User: Which surface of the target, an HTH marR-type domain-containing protein, does this nanobody cover?

Target: MARHPTKIVSSEHLVSEECTELSELEYALIMAGNAFNRWMVRCMSAAGEKDMTAIEVSLLHHVSHRERRKKLADICFVLNIEDTHVATYALKKLVARGYVTSEKNGKEVFFSATDAGRALCDRYREVRESCLIATLRESGLTSQQIGEAAQLMRNASGLYDTAARAAASL

Starting nanobody: QVQLVESGGGLVQAGGSLRLSCAASGFTSSIFKSAWFRRAPGKEREFVAAIYSLGGFTFYTDSVKGRFTISRDHAKNTVSLQMNSLRPEDTAVYYCATLVEGDGDPYWGQGTRVTVSA

Reply: It covers two mainly helical patches. One has the target's hydrophobic Phe77 and Val78 beside Asp74 and a basic loop carrying Arg66, Arg68 and Lys70. The other runs along a helix from Arg154 to Arg165. The binder's CDR3, CDR1 and framework meet the first, while CDR2 lies along the second. Numbering is sequential along each chain, not by an antibody scheme. All structures and outcomes here are computed, and none is measured.

User: What does G104Y do in the first round?

Reply: G104Y is predicted to improve binding, and this variant becomes the reference, the best design so far, on which new mutations are made. Gly104 in CDR3 only grazes the target's His62, His65 and Val78. Tyrosine reaches the target's Arg154 with a hydrogen bond, which plausibly explains the gain.

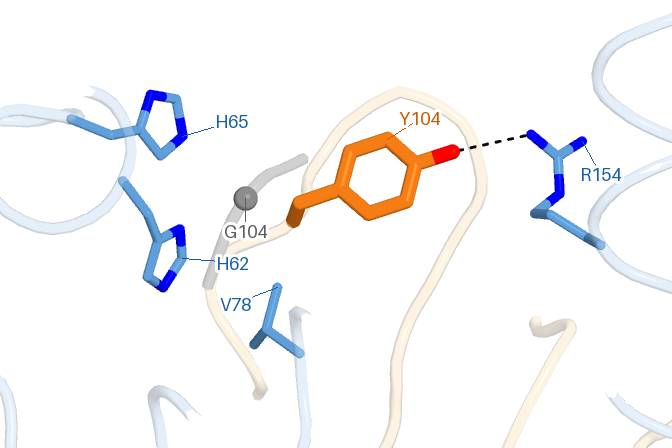
G104Y is shown with the old residue in gray, the new one in orange, and target His62, His65, Val78 and Arg154 in blue. In every panel, a dashed line is a polar contact in that particular model; a bond that most other predictions lack is treated as absent in the text.

User: What about S34T?

Reply: S34T is predicted to be neutral, so the reference stays. Neither serine nor threonine at this CDR1 position keeps a steady contact with the target.

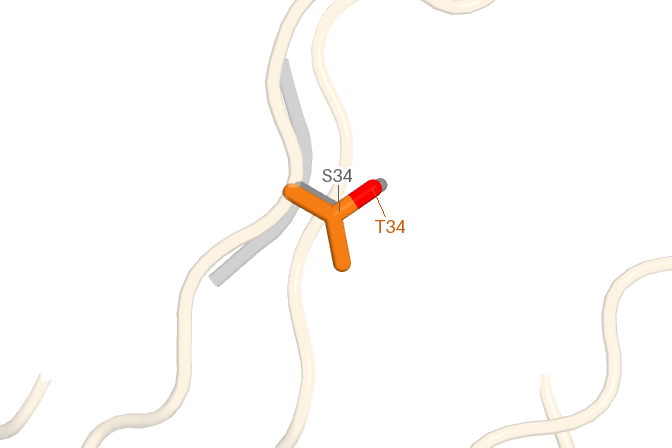
S34T is shown, with no target residue near enough to draw.

User: And L54V?

Reply: With L54V, computed binding is about the same, and the mutation is not kept. The shorter CDR2 side chain still rests against the target's Asn155. Elsewhere, one salt bridge forms as another disappears.

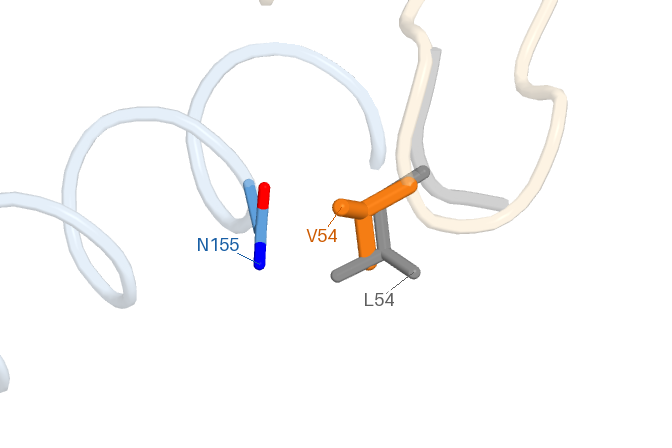
L54V is shown beside target Asn155.

User: How does D103E/Y104D fare?

Reply: D103E/Y104D is predicted to impair binding and is dropped. In the reference, CDR3's Asp103 forms a salt bridge with target Arg66, and Tyr104 bonds to target Arg154. The variant cannot be placed reliably, so its contacts are unknown, and neither mutation can be singled out.

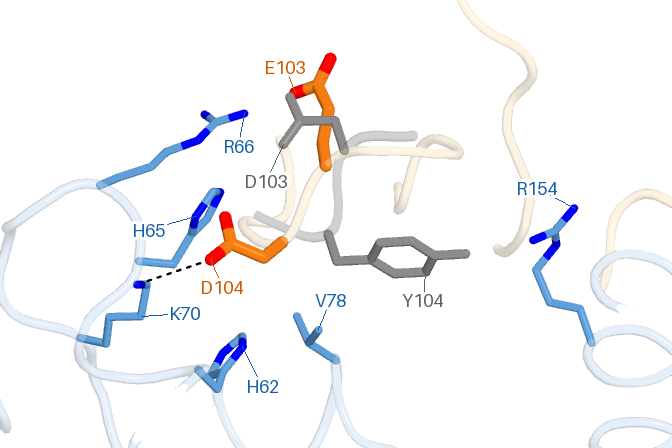
D103E/Y104D is shown with target His62, His65, Arg66, Lys70, Val78 and Arg154.

User: What happens with F32L/Y104D?

Reply: F32L/Y104D is less likely to bind, by the model, and the reference stands. It replaces CDR1's Phe32 and CDR3's Tyr104, both partners of target Arg154, and the resulting pose is uncertain. Y104D is common to this round and the previous one, which casts suspicion on it without isolating it.

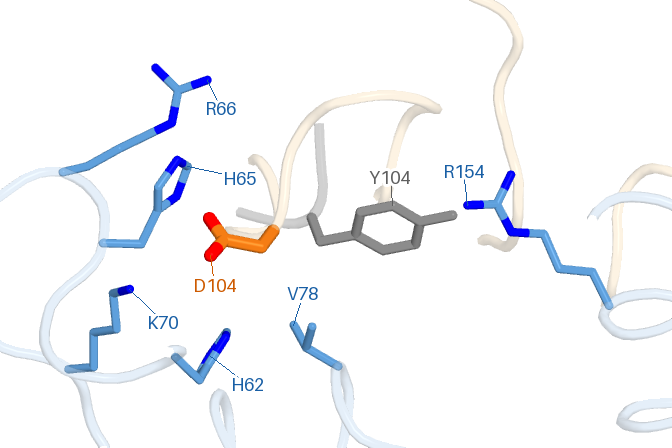
Y104D is shown with target His62, His65, Arg66, Lys70, Val78 and Arg154.

User: What does Y52Q do?

Reply: Y52Q leaves computed binding about level and is not adopted. In the reference, Tyr52 of CDR2 lies against target Gly158. Glutamine instead hydrogen-bonds to the backbone of target Arg154 and Gly158, perhaps making up for the lost ring.

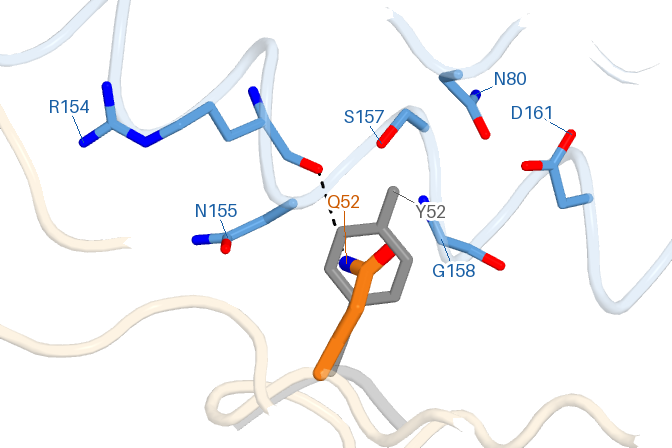
Y52Q is shown with target Asn80, Arg154, Asn155, Ser157, Gly158 and Asp161.

User: And F32D/P106T?

Reply: F32D/P106T is predicted to be neutral, leaving the reference unchanged. Binder position 32 trades packing against target Arg154 for a salt bridge with it. In CDR3, Thr106 keeps proline's contact with target Phe77 but loses Val78. Gains and losses may cancel, though polar contacts also shift elsewhere.

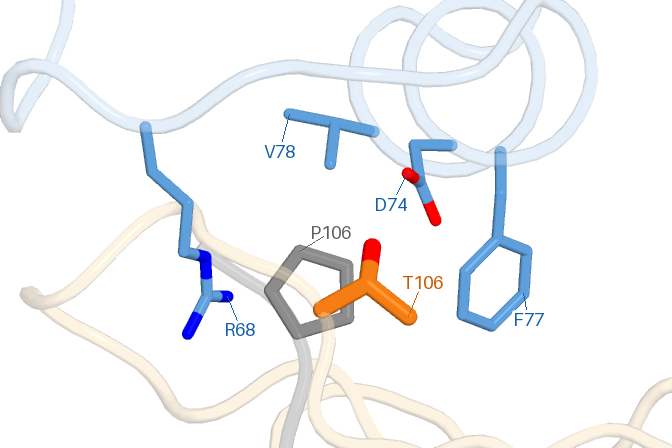
P106T is shown with target Arg68, Asp74, Phe77 and Val78.

User: What about F32L/L54K?

Reply: Computed binding goes down with F32L/L54K, so it is set aside. The binder's Phe32 and Leu54 normally rest on target Arg154 and Asn155, respectively. A lysine near that arginine might be repelled, but without a dependable pose for the variant, contacts cannot settle the cause.

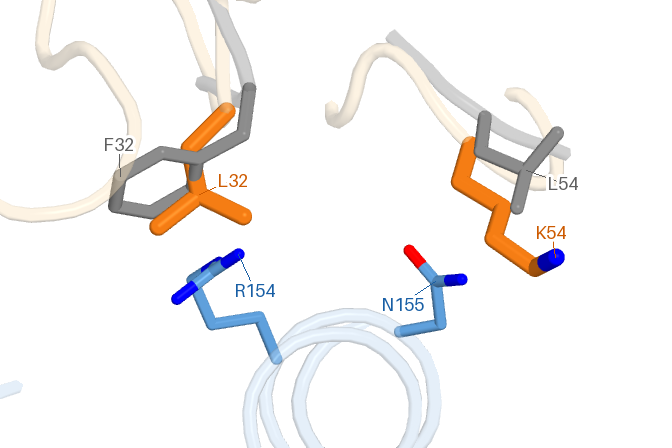
F32L/L54K is laid onto the earlier design's pose, with target Arg154 and Asn155.

User: How does L54V/P106V fare?

Reply: L54V/P106V is predicted to be beneficial, and both mutations join Tyr104 in the reference. Val54 still meets target Asn155, while Val106 lies against target Asp74 and Phe77, where proline meets Phe77 and Val78. The binder's Trp108 gains a hydrogen bond to Asp74, and its Arg45 switches from Asp74 to target Glu108. Since L54V alone is neutral, the gain probably comes from P106V or the pairing.

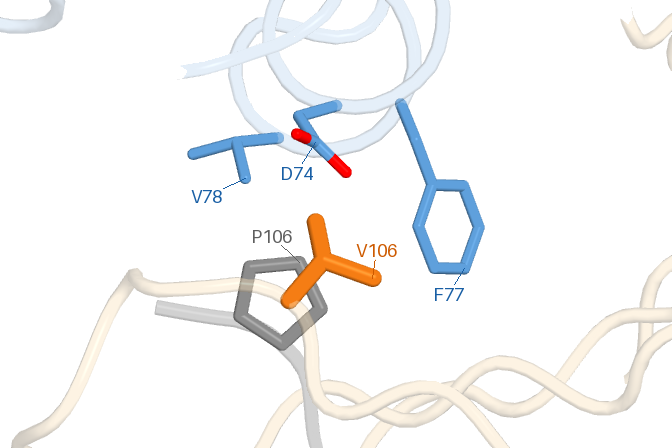
P106V is shown with target Asp74, Phe77 and Val78.

User: What happens with Y52F/F57W?

Reply: Y52F/F57W is predicted to be deleterious and is not kept. In the current reference, binder Tyr52 hydrogen-bonds to target Ser157 and Asp161, and phenylalanine loses those bonds. Also in CDR2, Trp57 keeps phenylalanine's contacts with target Gly158, Leu159 and Thr162 and adds Asn155. Losing the polar group at 52 is a plausible cause, though it is not isolated.

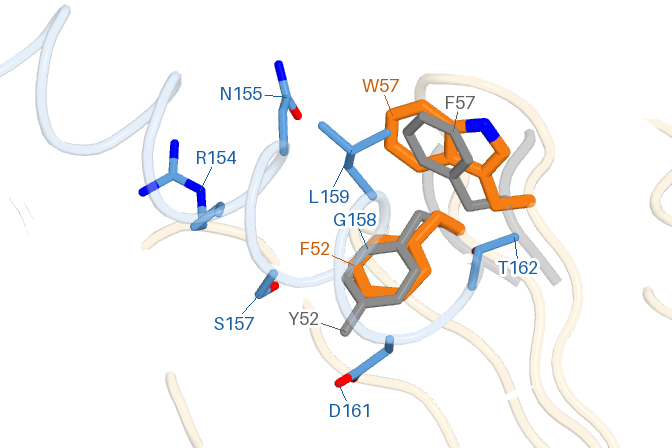
Y52F/F57W is shown with target Arg154, Asn155, Ser157, Gly158, Leu159, Asp161 and Thr162.

User: And F57W/D105E?

Reply: F57W/D105E is about as likely to bind, by the model, so the reference stays. Trp57 covers the same target residues as phenylalanine, and CDR3's Glu105 preserves aspartate's salt bridges to target Arg68 and Lys70. Tryptophan's apparent tolerance here adds to the suspicion on Y52F in the previous round.

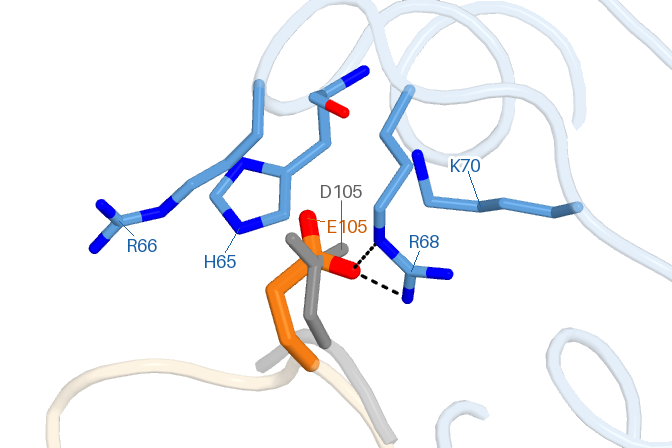
D105E is shown with target His65, Arg66, Arg68 and Lys70.

User: What does K33L/D103W do?

Reply: K33L/D103W is predicted to impair binding and is discarded. In CDR1, Leu33 still touches target Phe77 but lacks lysine's hydrogen bond to Asn80. Trp103 lies against target Arg66 and bonds through its backbone to His65, giving up aspartate's salt bridge to Arg66. Either lost polar contact could matter.

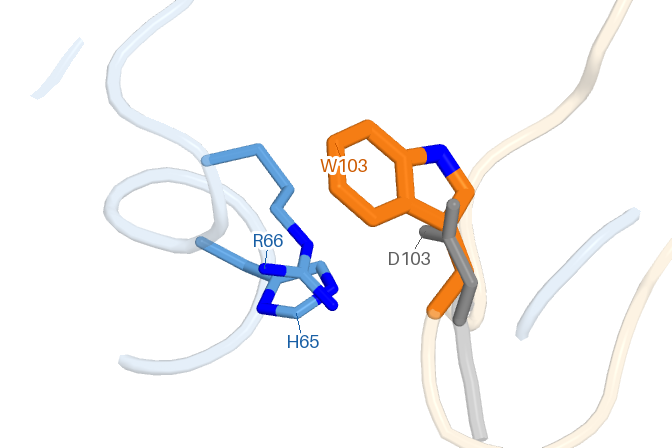
D103W is shown with target His65 and Arg66.

User: What about F57P?

Reply: Computed binding goes down sharply with F57P, so Phe57 stays. Its ring covers target Gly158, Leu159 and Thr162, where glycine leaves room for a broad side chain. Proline removes that ring and may distort CDR2, although the variant has no reliable pose to confirm this.

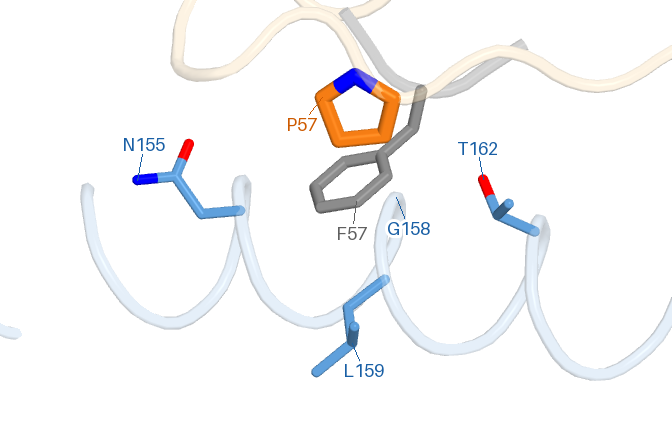
F57P is shown with target Asn155, Gly158, Leu159 and Thr162.

User: How does F57T/D105W fare?

Reply: F57T/D105W is predicted to be strongly deleterious and is dropped. The smaller Thr57 retains target Gly158 and Thr162 but loses Leu159. Trp105 lies along the target's basic loop without aspartate's salt bridges to Arg68 and Lys70. Both patches are affected, which may explain the size of the fall.

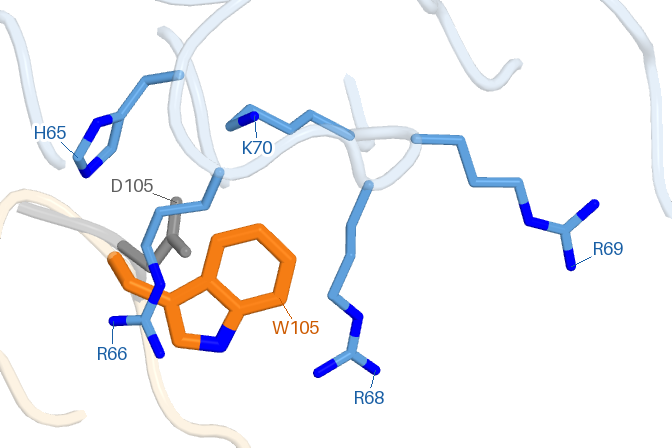
D105W is shown with target His65, Arg66, Arg68, Arg69 and Lys70.

User: And D105P?

Reply: D105P makes the nanobody less likely to bind, by the model, and the reference holds. Proline only brushes target Arg68, and the salt bridges to Arg68 and Lys70 vanish. Together with the glutamate and tryptophan variants, this suggests that negative charge matters at binder position 105.

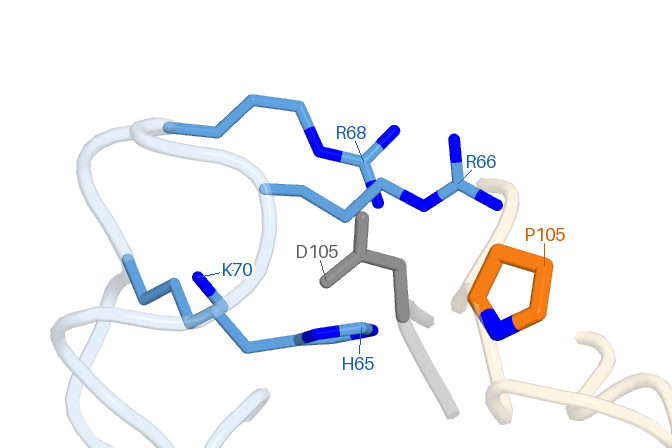
D105P is shown with target His65, Arg66, Arg68 and Lys70.

User: What happens with A97L/Y107D?

Reply: Computed binding goes up greatly with A97L/Y107D, and both CDR3 mutations enter the reference. Ala97 touches target Phe77, whereas the longer leucine reaches Asp74 too. Tyr107 has no lasting target contact, but aspartate forms a salt bridge with target Arg68. Fuller packing and better charge matching could each help, and their shares cannot be separated.

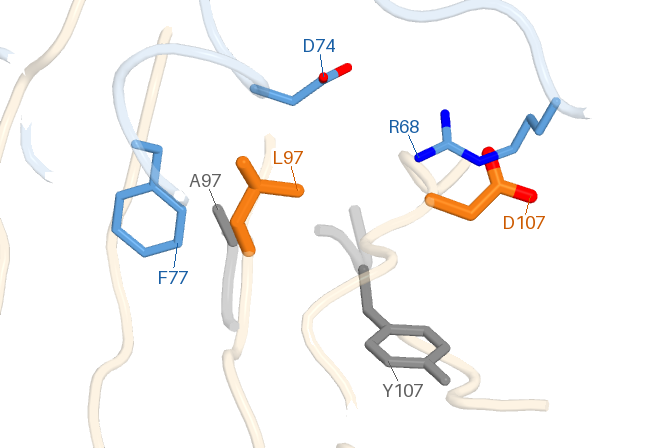
A97L/Y107D is shown with target Arg68, Asp74 and Phe77.

User: What does S34T do on this reference?

Reply: S34T is again predicted to be neutral and is left out. Serine and threonine alike only skim target Phe77, so the extra methyl group seems to add little.

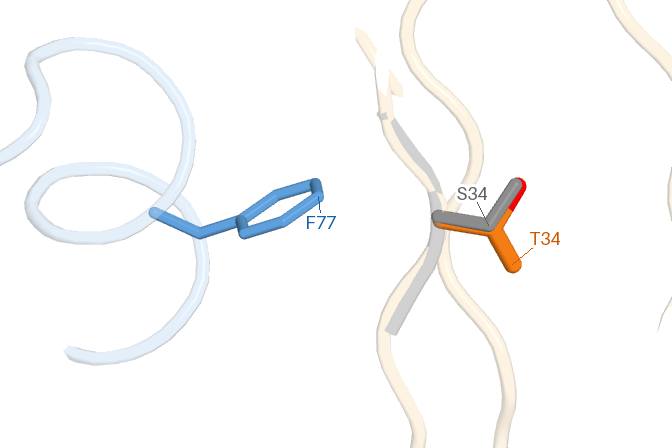
S34T is shown beside target Phe77.

User: And S34T/D103E?

Reply: S34T/D103E leaves computed binding essentially unchanged, and the reference stays. Binder position 34 still just skims target Phe77. Asp103 makes only a glancing contact with target Arg66 in this reference, and the longer glutamate forms a salt bridge there. The contacts do not explain why that brings no gain.

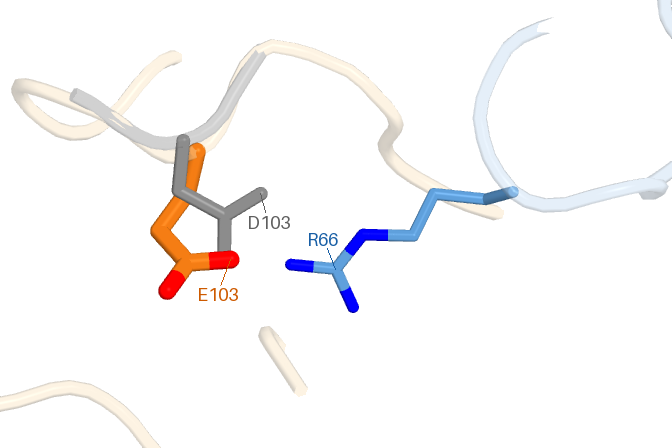
D103E is shown beside target Arg66.

User: Which design is best overall?

Reply: It carries L54V/A97L/G104Y/P106V/Y107D and is predicted to bind far better than the start, with moderate confidence in its modelled interface.

Final nanobody: QVQLVESGGGLVQAGGSLRLSCAASGFTSSIFKSAWFRRAPGKEREFVAAIYSVGGFTFYTDSVKGRFTISRDHAKNTVSLQMNSLRPEDTAVYYCLTLVEGDYDVDWGQGTRVTVSA

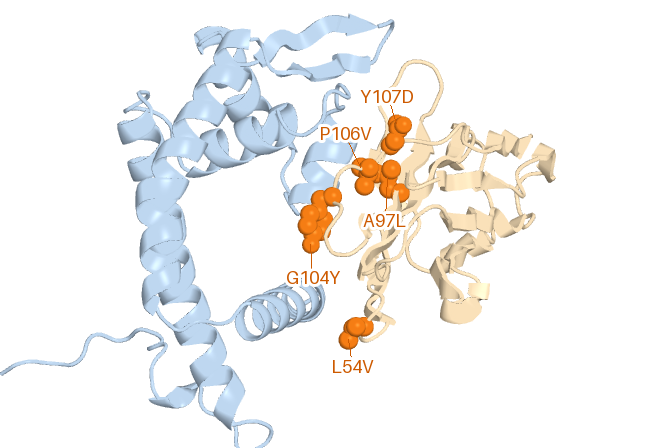
The final complex is shown with the target in pale blue, the binder in pale orange, and side chains that differ from the start as orange spheres.

User: What does this target want from a binder?

Reply: The predictions favor hydrophobic packing around target Phe77 and Val78, with acidic residues facing the neighboring basic loop. The binder's Phe37, Leu97, Leu99 and Val106 supply that packing, and its Trp108 bonds to target Asp74. Binder Asp105 and Asp107 pair with target Arg68, and glutamate also appears acceptable at 105.

On the other helix, they favor an aromatic ring at binder position 57 over target Gly158, and a hydrogen-bonding side chain, tyrosine or glutamine, at 52. Leucine or valine suits binder position 54, and Tyr104 joins Glu101 in engaging target Arg154.

They argue against proline at binder positions 57 or 105. With less certainty, because the mutations come in pairs, they also disfavor aspartate at 104, phenylalanine at 52, F57T/D105W, F32L/L54K and K33L/D103W. An added salt bridge does not always raise computed binding, as binder Glu103 shows.